# Design review: an antibody Fv against a putative quinol monooxygenase

## The starting design and how it sat

The target was a putative quinol monooxygenase from Uliginosibacterium: MSIHVFASVTPKPEHLAAAEAILREAVTHSRKEPGCLRYDLFRTVQGEPGFQFFETYTDQAALAAHAQSAHFQTLKEQITPLLARPLAISITTAVDVAV

The starting binder was an antibody Fv: VH: EVQLQESGPSLVKPSQTLSLTCSVTGDDITSIRWSWIRKFPGNKLEYMGYIKKSNRTYYHPSLKSRISITRDTSKNQHYLQLSSVTTEDTATYYCANKFLDYWGEGTLVTVSA VL: DIVLTQSPATLSVTPGDSVSLSCRASQSEGFFLHWYQQKSHESPRLLIKYLSLRSSGIPSRFSGSGSGTDFTLSINSVETEDFGMYFCQQSTWWPETFGGGTKLEIK

In silico complex, binder last:
Amino acid sequence: MSIHVFASVTPKPEHLAAAEAILREAVTHSRKEPGCLRYDLFRTVQGEPGFQFFETYTDQAALAAHAQSAHFQTLKEQITPLLARPLAISITTAVDVAV
Amino acid sequence: EVQLQESGPSLVKPSQTLSLTCSVTGDDITSIRWSWIRKFPGNKLEYMGYIKKSNRTYYHPSLKSRISITRDTSKNQHYLQLSSVTTEDTATYYCANKFLDYWGEGTLVTVSA
Amino acid sequence: DIVLTQSPATLSVTPGDSVSLSCRASQSEGFFLHWYQQKSHESPRLLIKYLSLRSSGIPSRFSGSGSGTDFTLSINSVETEDFGMYFCQQSTWWPETFGGGTKLEIK
Repeated sequence: MSIHVFASVTPKPEHLAAAEAILREAVTHSRKEPGCLRYDLFRTVQGEPGFQFFETYTDQAALAAHAQSAHFQTLKEQITPLLARPLAISITTAVDVAV
Repeated sequence: EVQLQESGPSLVKPSQTLSLTCSVTGDDITSIRWSWIRKFPGNKLEYMGYIKKSNRTYYHPSLKSRISITRDTSKNQHYLQLSSVTTEDTATYYCANKFLDYWGEGTLVTVSA
Repeated sequence: DIVLTQSPATLSVTPGDSVSLSCRASQSEGFFLHWYQQKSHESPRLLIKYLSLRSSGIPSRFSGSGSGTDFTLSINSVETEDFGMYFCQQSTWWPETFGGGTKLEIK
């Protein structure tokens, strides 16, 4: 069963550009994972400036492999000092998703 | 399979430096991130820090001024040093990998005059 | 730091009972929530990783669930070897933190 992830990244305002560069690098590496079916990065247009991810993995084990990957650990280490608030991550399964 | 074993003194006097060694054996251990965890009396666990293959370290903020984690890859060992100890540092000390699925046996260190 | 509050502190049960152990996080968590067992005179053992994945060799009577700030470890039909301490742990934010533990003991 596919796993869908929604994540919000809210950097401090002075770190928006640096955060974007880090996040773009993470996109490149994550898309190479065999179990990562989707890894999309979005910019927030309303409310607090920041970024959103929509991700899809083949199953829970694939998501765990992503979480333990060197590039994801590097992302967390680089982004954490730039954040205004902790990463917000929602793990879901589909109820009704268009193809 | 990965096996870890802590070694070092069981008694340390206040104001001294606590020094522990973790010896590691097993397959594919060179890229593993190594960590130290301690368990206080009363069952409180604290993730003290970890070291990466690059020797870059990440420490618990409350320990940052007193902690050092280092490694010797030729001996497959990594080390904990905690300076200026007090009785509040009395705990069982564990080495583990960063993801905490491999743990050493633990060693009780008592800080007492 | 993210505070994890475990309840109850002690849970007394008879072998064969089914039980649930609670872990509440001070901030919304999700996937990066893990569970450990520690028996007397042993090191902690990883039971459940990433919310609901059983670690290698862990019996199917153990399961994890939860969302938001509320997480549960379930043990169906407790066996005598299951008595001991249980800790939740989060790896969402550095420093990684543990709950205070729940002692599962024989009634």

All structures and outcomes here came from a structure prediction model, and none was tested experimentally. Binder residues are marked HC (heavy chain) or LC (light chain), and unmarked residues belong to the target. Numbering runs sequentially along each chain and follows no antibody scheme.

The Fv sat across a mostly helical surface. HC Y50, HC K52 and HC Y58 converged on the target's E77, while HC R33 and HC F99 lay against Q73. LC Y50, LC S52 and LC L53 covered the stretch from Q60 to Q68. LC F31 and LC F32 reached from the helical residues to I89 and I91 on a strand, and LC W93 met T80, L83 and P86.

## The light chain's aromatic face and the adjoining heavy chain loops

The first variant combined HC K53T, LC G30S and LC T92F. Of the old residues, only LC T92 reached the target, brushing K76. The result was a predicted gain, and this design became the parent, the running best on which further edits were made and judged. LC F92 lay against K76, L87 and I89 and made a backbone hydrogen bond to K76, while LC S30 grazed I91 and HC T53 made no lasting contact. The ring probably helped by covering nonpolar surface, though its share was not isolated.

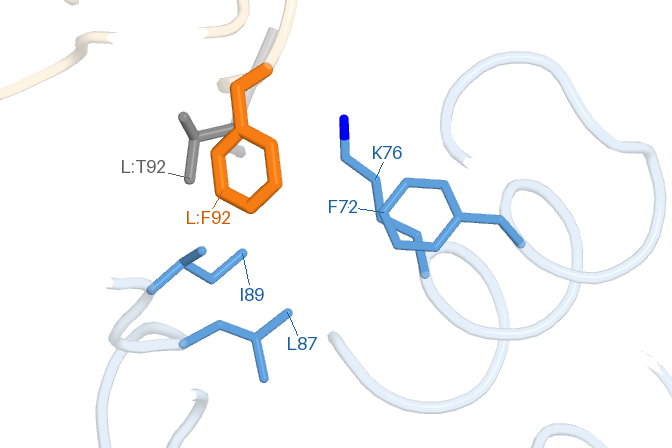
LC T92F beside target F72, K76, L87 and I89, with the old side chain gray, the new one orange and target residues blue. The close-ups each come from a single predicted structure, whose polar contacts are dashed; the description keeps to bonds found in a majority of the models.

Next came LC Y50S, LC S52H and LC F92Q. In the parent, LC Y50 covered A64, A67 and Q68 and hydrogen-bonded to Q60 and Q68, LC S52 bonded to Q60, and LC F92 held its new patch. This variant ranked far lower. It could not be placed reliably on the target, so its contacts were unknown, but replacing two rings with smaller polar groups plausibly removed too much buried surface.

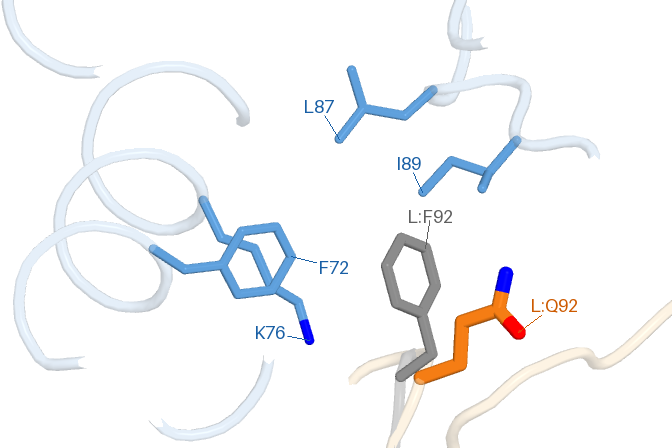
LC F92Q, laid onto the parent's pose, with target F72, K76, L87 and I89.

LC F32V and LC S52G changed a ring that touched A67 and F72 and the serine bonded to Q60. The pair was expected to reduce affinity sharply. No dependable binding mode emerged. Valine may have been too short to replace the ring, and glycine offered no side chain to Q60.

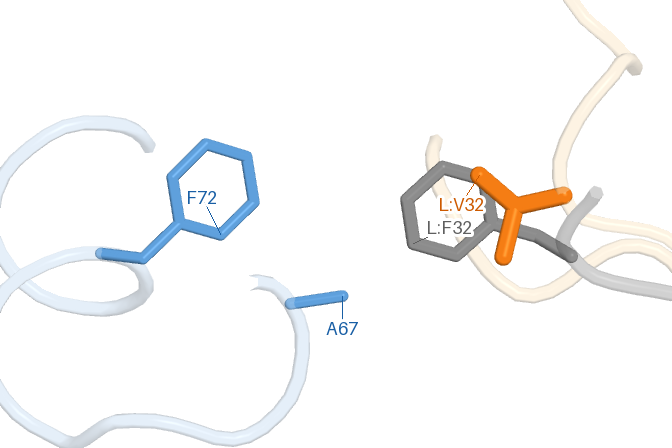
LC F32V with target A67 and F72.

HC Y58K and HC F99I replaced one ring resting on E77 and another spanning Q68 and Q73. A large predicted loss followed. HC K58 found no stable partner despite the nearby glutamate, and HC I99 kept only Q68. HC R33 also left Q73, suggesting that the heavy chain's fit had loosened broadly.

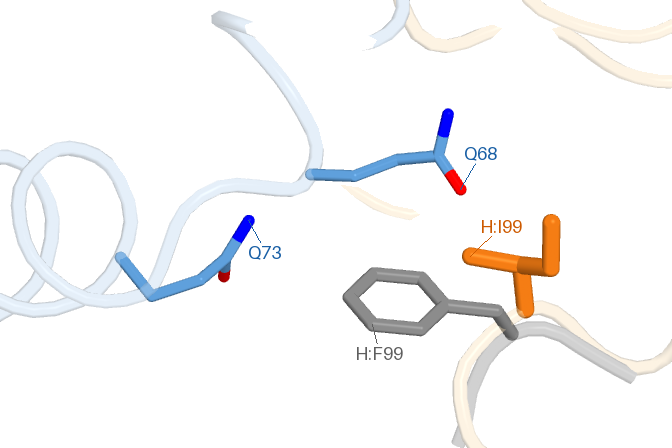
HC F99I with target Q68 and Q73.

LC F31G was paired with LC F92W. The first phenylalanine had touched Q60, L63, A64 and I91, and the second K76, L87 and I89. These edits were predicted to weaken binding greatly, and the Fv's placement became uncertain. Glycine probably left a hydrophobic patch uncovered, though crowding by tryptophan could also have contributed.

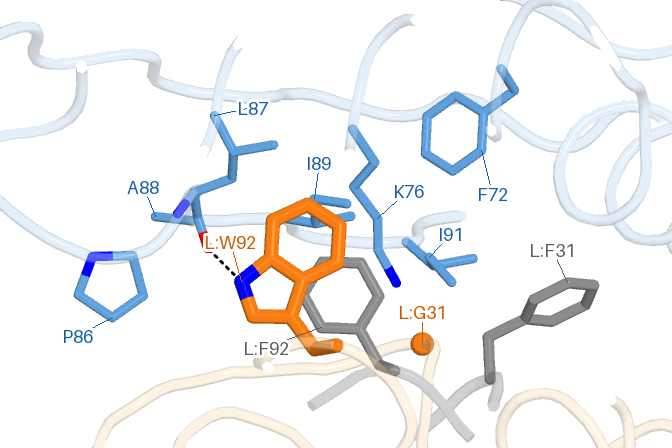
LC F92W and LC F31G with target F72, K76, P86, L87, A88, I89 and I91.

Another variant carried HC K52Y, at a lysine salt-bridged to E77, and LC F92S, at the ring over K76, L87 and I89. It ranked lower, and the pose shifted. HC Y52 still leaned on E77 but could not pair with its charge, and LC S92 only skimmed K76 and P86. Either the lost salt bridge or the lost hydrophobic cover could have explained the drop.

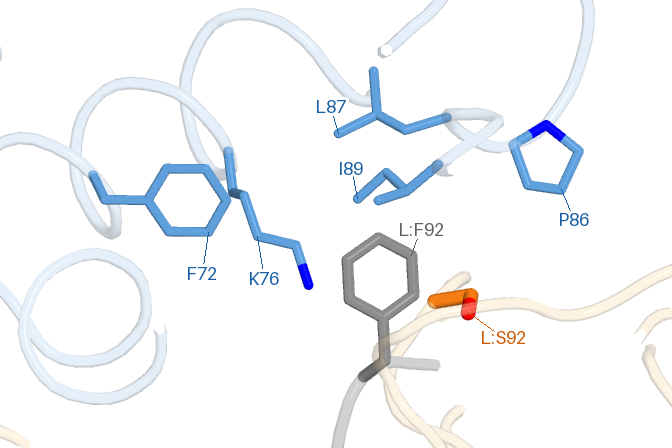
LC F92S with target F72, K76, P86, L87 and I89.

## The helical surface from Q60 to E77 and the neighboring strand

HC F99L and LC L53I altered residues that contacted Q68 and Q73, and Q60 and A61, respectively. The ranking was essentially unchanged, and the parent was kept. HC L99 held both glutamines, LC I53 kept only Q60, and HC I32 reached A70 and Q73 as HC R33 let go. An aromatic ring therefore seemed dispensable at HC position 99.

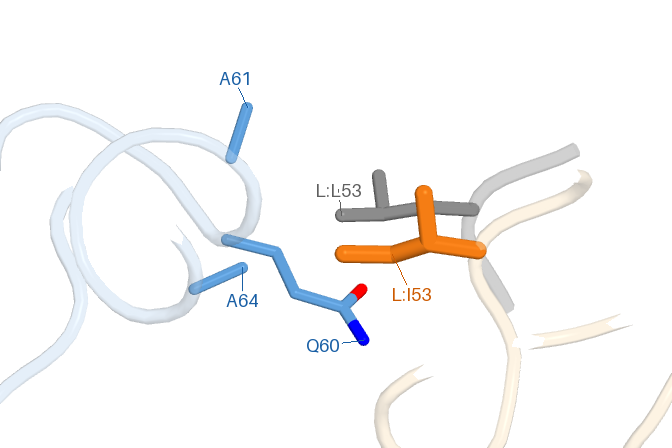
LC L53I with target Q60, A61 and A64.

LC F31Y and LC F92Y added hydroxyls to the rings beside I91 and I89, while LC L53R replaced the leucine on Q60 and A61. Together they were expected to hurt. LC Y31 hydrogen-bonded to the backbone of A64, and LC Y92 to those of L87 and A88, but LC R53 touched only A61 and LC Y50 lost its bond to Q60. The new bonds may not have repaid those losses and the cost of stripping water from polar groups.

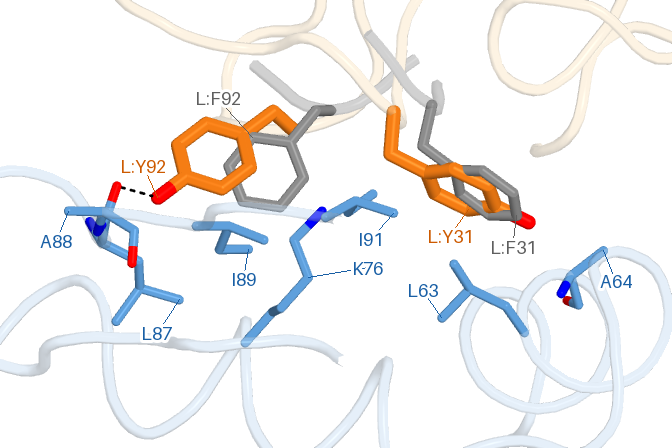
LC F31Y and LC F92Y with target L63, A64, K76, L87, A88, I89 and I91.

HC Y58F and LC Y50N edited two tyrosines, the first against E77 and the second across A64, A67 and Q68. The predicted loss was large. HC F58 stayed on E77, whereas LC N50 made only glancing contacts, and LC F31 and LC F32 lost part of their hold on the helix. That pattern pointed to the missing light chain ring as the likelier cause.

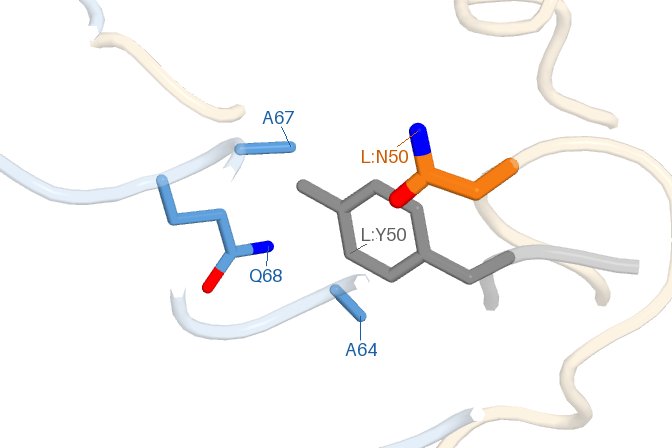
LC Y50N with target A64, A67 and Q68.

HC K52H and LC S52N changed the salt-bridge partner of E77 and a hydrogen-bond partner of Q60. This combination was predicted to weaken binding. LC N52 kept the bond and added contact with Q60, but HC H52 scarcely reached E77. Histidine, shorter and mostly neutral, probably left the glutamate without a countercharge.

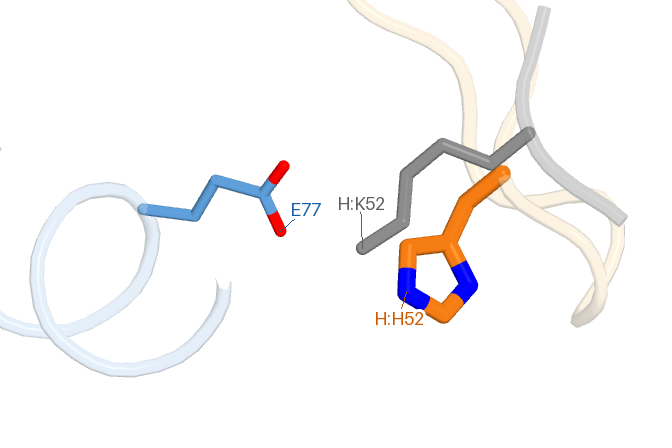
HC K52H with target E77.

LC F31M and LC F92E replaced the ring on Q60, L63, A64 and I91 and the ring on K76, L87 and I89. The variant ranked far below the parent. LC M31 retained only L63 and I91, and LC E92 kept the backbone bond to K76 without forming a salt bridge. Despite that lysine, the patch appeared to favor nonpolar bulk over a complementary charge.

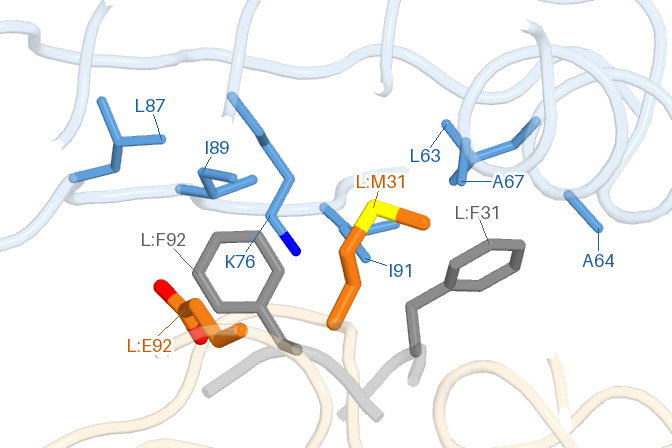
LC F31M and LC F92E with target L63, A64, A67, K76, L87, I89 and I91.

## Around Q68, Q73 and E77

HC R33W and HC K98R both lay near Q73, which the old arginine rested against and the old lysine just reached. They were expected to enhance affinity substantially, and the variant became the parent. HC W33 covered A70 as well as Q73, and HC R98 hydrogen-bonded to Q73, although its charge sat near the like charge of K76. A broad ring and a hydrogen-bond donor likely suited this glutamine, but neither edit was tested alone.

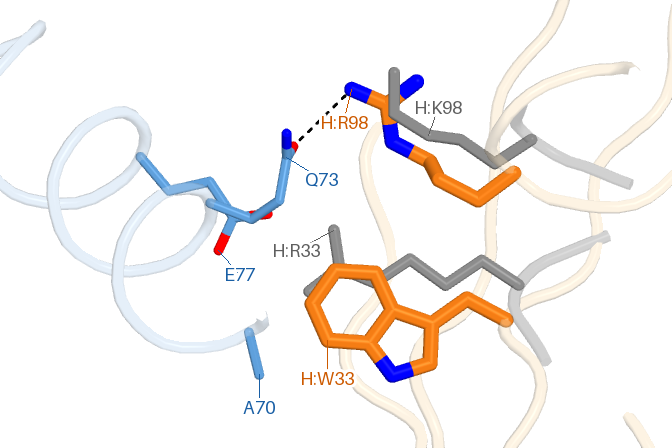
HC R33W and HC K98R with target A70, Q73 and E77.

In this parent, HC Y50R and HC Y58N replaced two tyrosines that each hydrogen-bonded to E77. The outcome was a steep predicted loss. Neither new residue held on to the target, HC W33 lost A70, and HC F99 lost Q73. As with HC Y58K, adding positive charge near E77 apparently could not substitute for a well-placed ring.

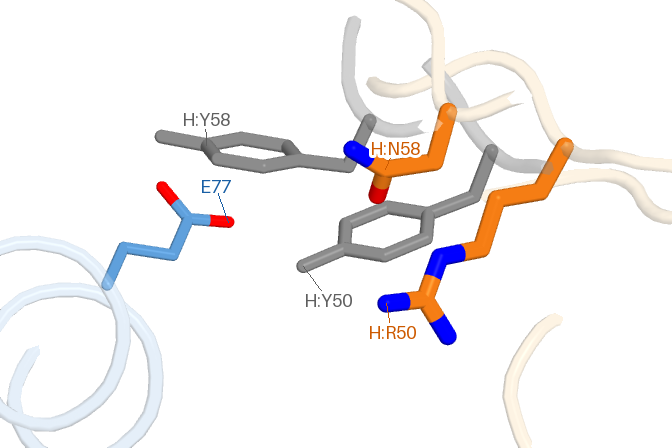
HC Y58N and HC Y50R with target E77.

HC K52R changed the lysine paired with E77, and LC E29V changed a residue with no persistent target contact. This variant ranked higher and took over as parent. HC R52 hydrogen-bonded to T74, and HC R56 now supplied the salt bridge to E77, while HC Y50 lost its bond there. LC V29 stayed off the target, but LC F31 traded Q60 and A64 for I89. Engaging T74 while keeping E77 paired may have helped, although an indirect effect of the valine remained possible.

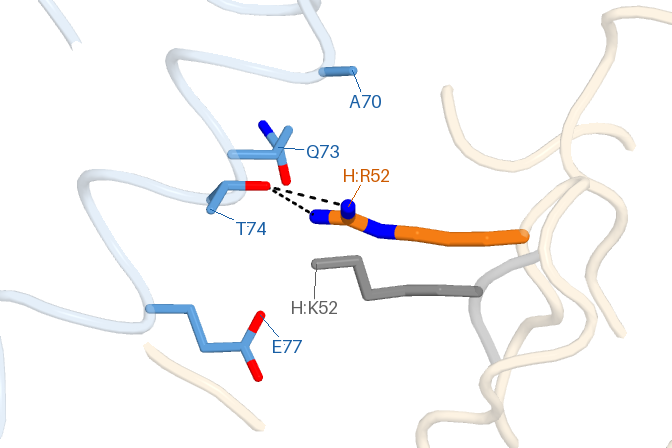
HC K52R with target A70, Q73, T74 and E77.

HC Y58F returned, this time with LC Y50W. The heavy chain tyrosine had been hydrogen-bonded to E77, and the light chain one had covered A64, A67 and Q68. Predicted binding stayed about level, so neither edit was carried forward. HC F58 lost the bond but still touched E77, and LC W50 covered the same residues while bonding to Q68. At both positions, the ring seemed to matter more than the hydroxyl.

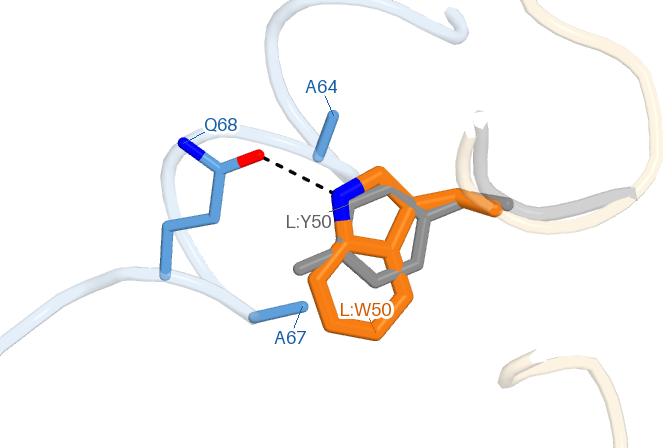
LC Y50W with target A64, A67 and Q68.

HC R98Y and HC F99H replaced the arginine bonded to Q73 and the phenylalanine against Q68 and Q73. The edits were expected to reduce affinity. HC Y98 both bonded to and lay against Q73, while HC H99 kept Q68 and bonded to its backbone but lost Q73. A more polar residue that no longer spanned both glutamines was a plausible cause, though losing the arginine could also have mattered.

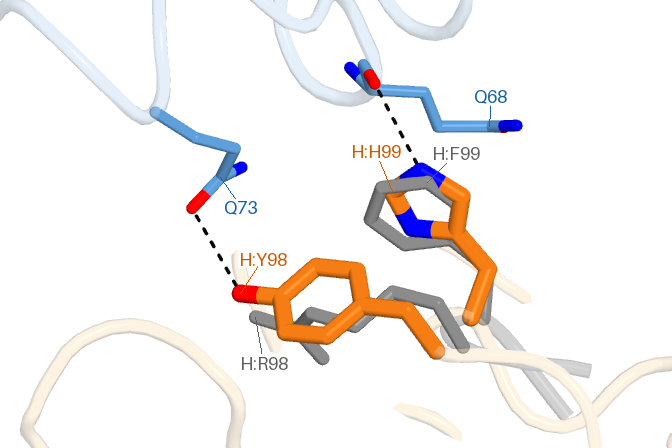
HC F99H and HC R98Y with target Q68 and Q73.

## The whole interface and what the target wants

The best design carried HC R33W, HC K52R, HC K53T and HC K98R with LC E29V, LC G30S and LC T92F. It ranked far higher than the start, and its interface was predicted with confidence.

Its sequence was: VH: EVQLQESGPSLVKPSQTLSLTCSVTGDDITSIWWSWIRKFPGNKLEYMGYIRTSNRTYYHPSLKSRISITRDTSKNQHYLQLSSVTTEDTATYYCANRFLDYWGEGTLVTVSA VL: DIVLTQSPATLSVTPGDSVSLSCRASQSVSFFLHWYQQKSHESPRLLIKYLSLRSSGIPSRFSGSGSGTDFTLSINSVETEDFGMYFCQQSFWWPETFGGGTKLEIK

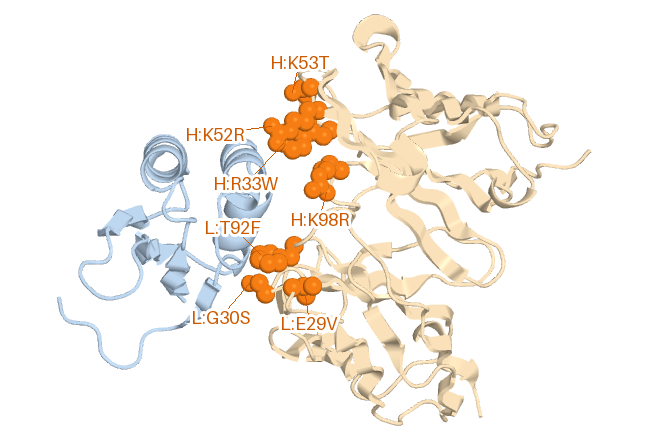
The whole final complex, with the target pale blue, the binder pale orange and side chains that differ from the start as orange spheres.

On the light chain, the predictions favored aromatic cover: phenylalanine at LC 31 against L63, I89 and I91, at LC 32 against F72, and at LC 92 beside K76. They also favored tyrosine or tryptophan at LC 50 across A64, A67 and Q68, with LC S52 retained as a hydrogen-bond partner for Q60.

On the heavy chain, they favored HC W33 together with HC R98 around Q73, and phenylalanine or leucine at HC 99 spanning Q68 and Q73. E77 was best served by a ring at HC 58 and a positive partner, supplied by HC R56 once HC R52 engaged T74.

The predictions disfavored swapping interface rings for small or charged residues and leaving E77 without a salt bridge, and extra hydrogen bonds did not ensure a gain. Because every variant combined edits, these preferences are better supported as patterns than as rules for single positions.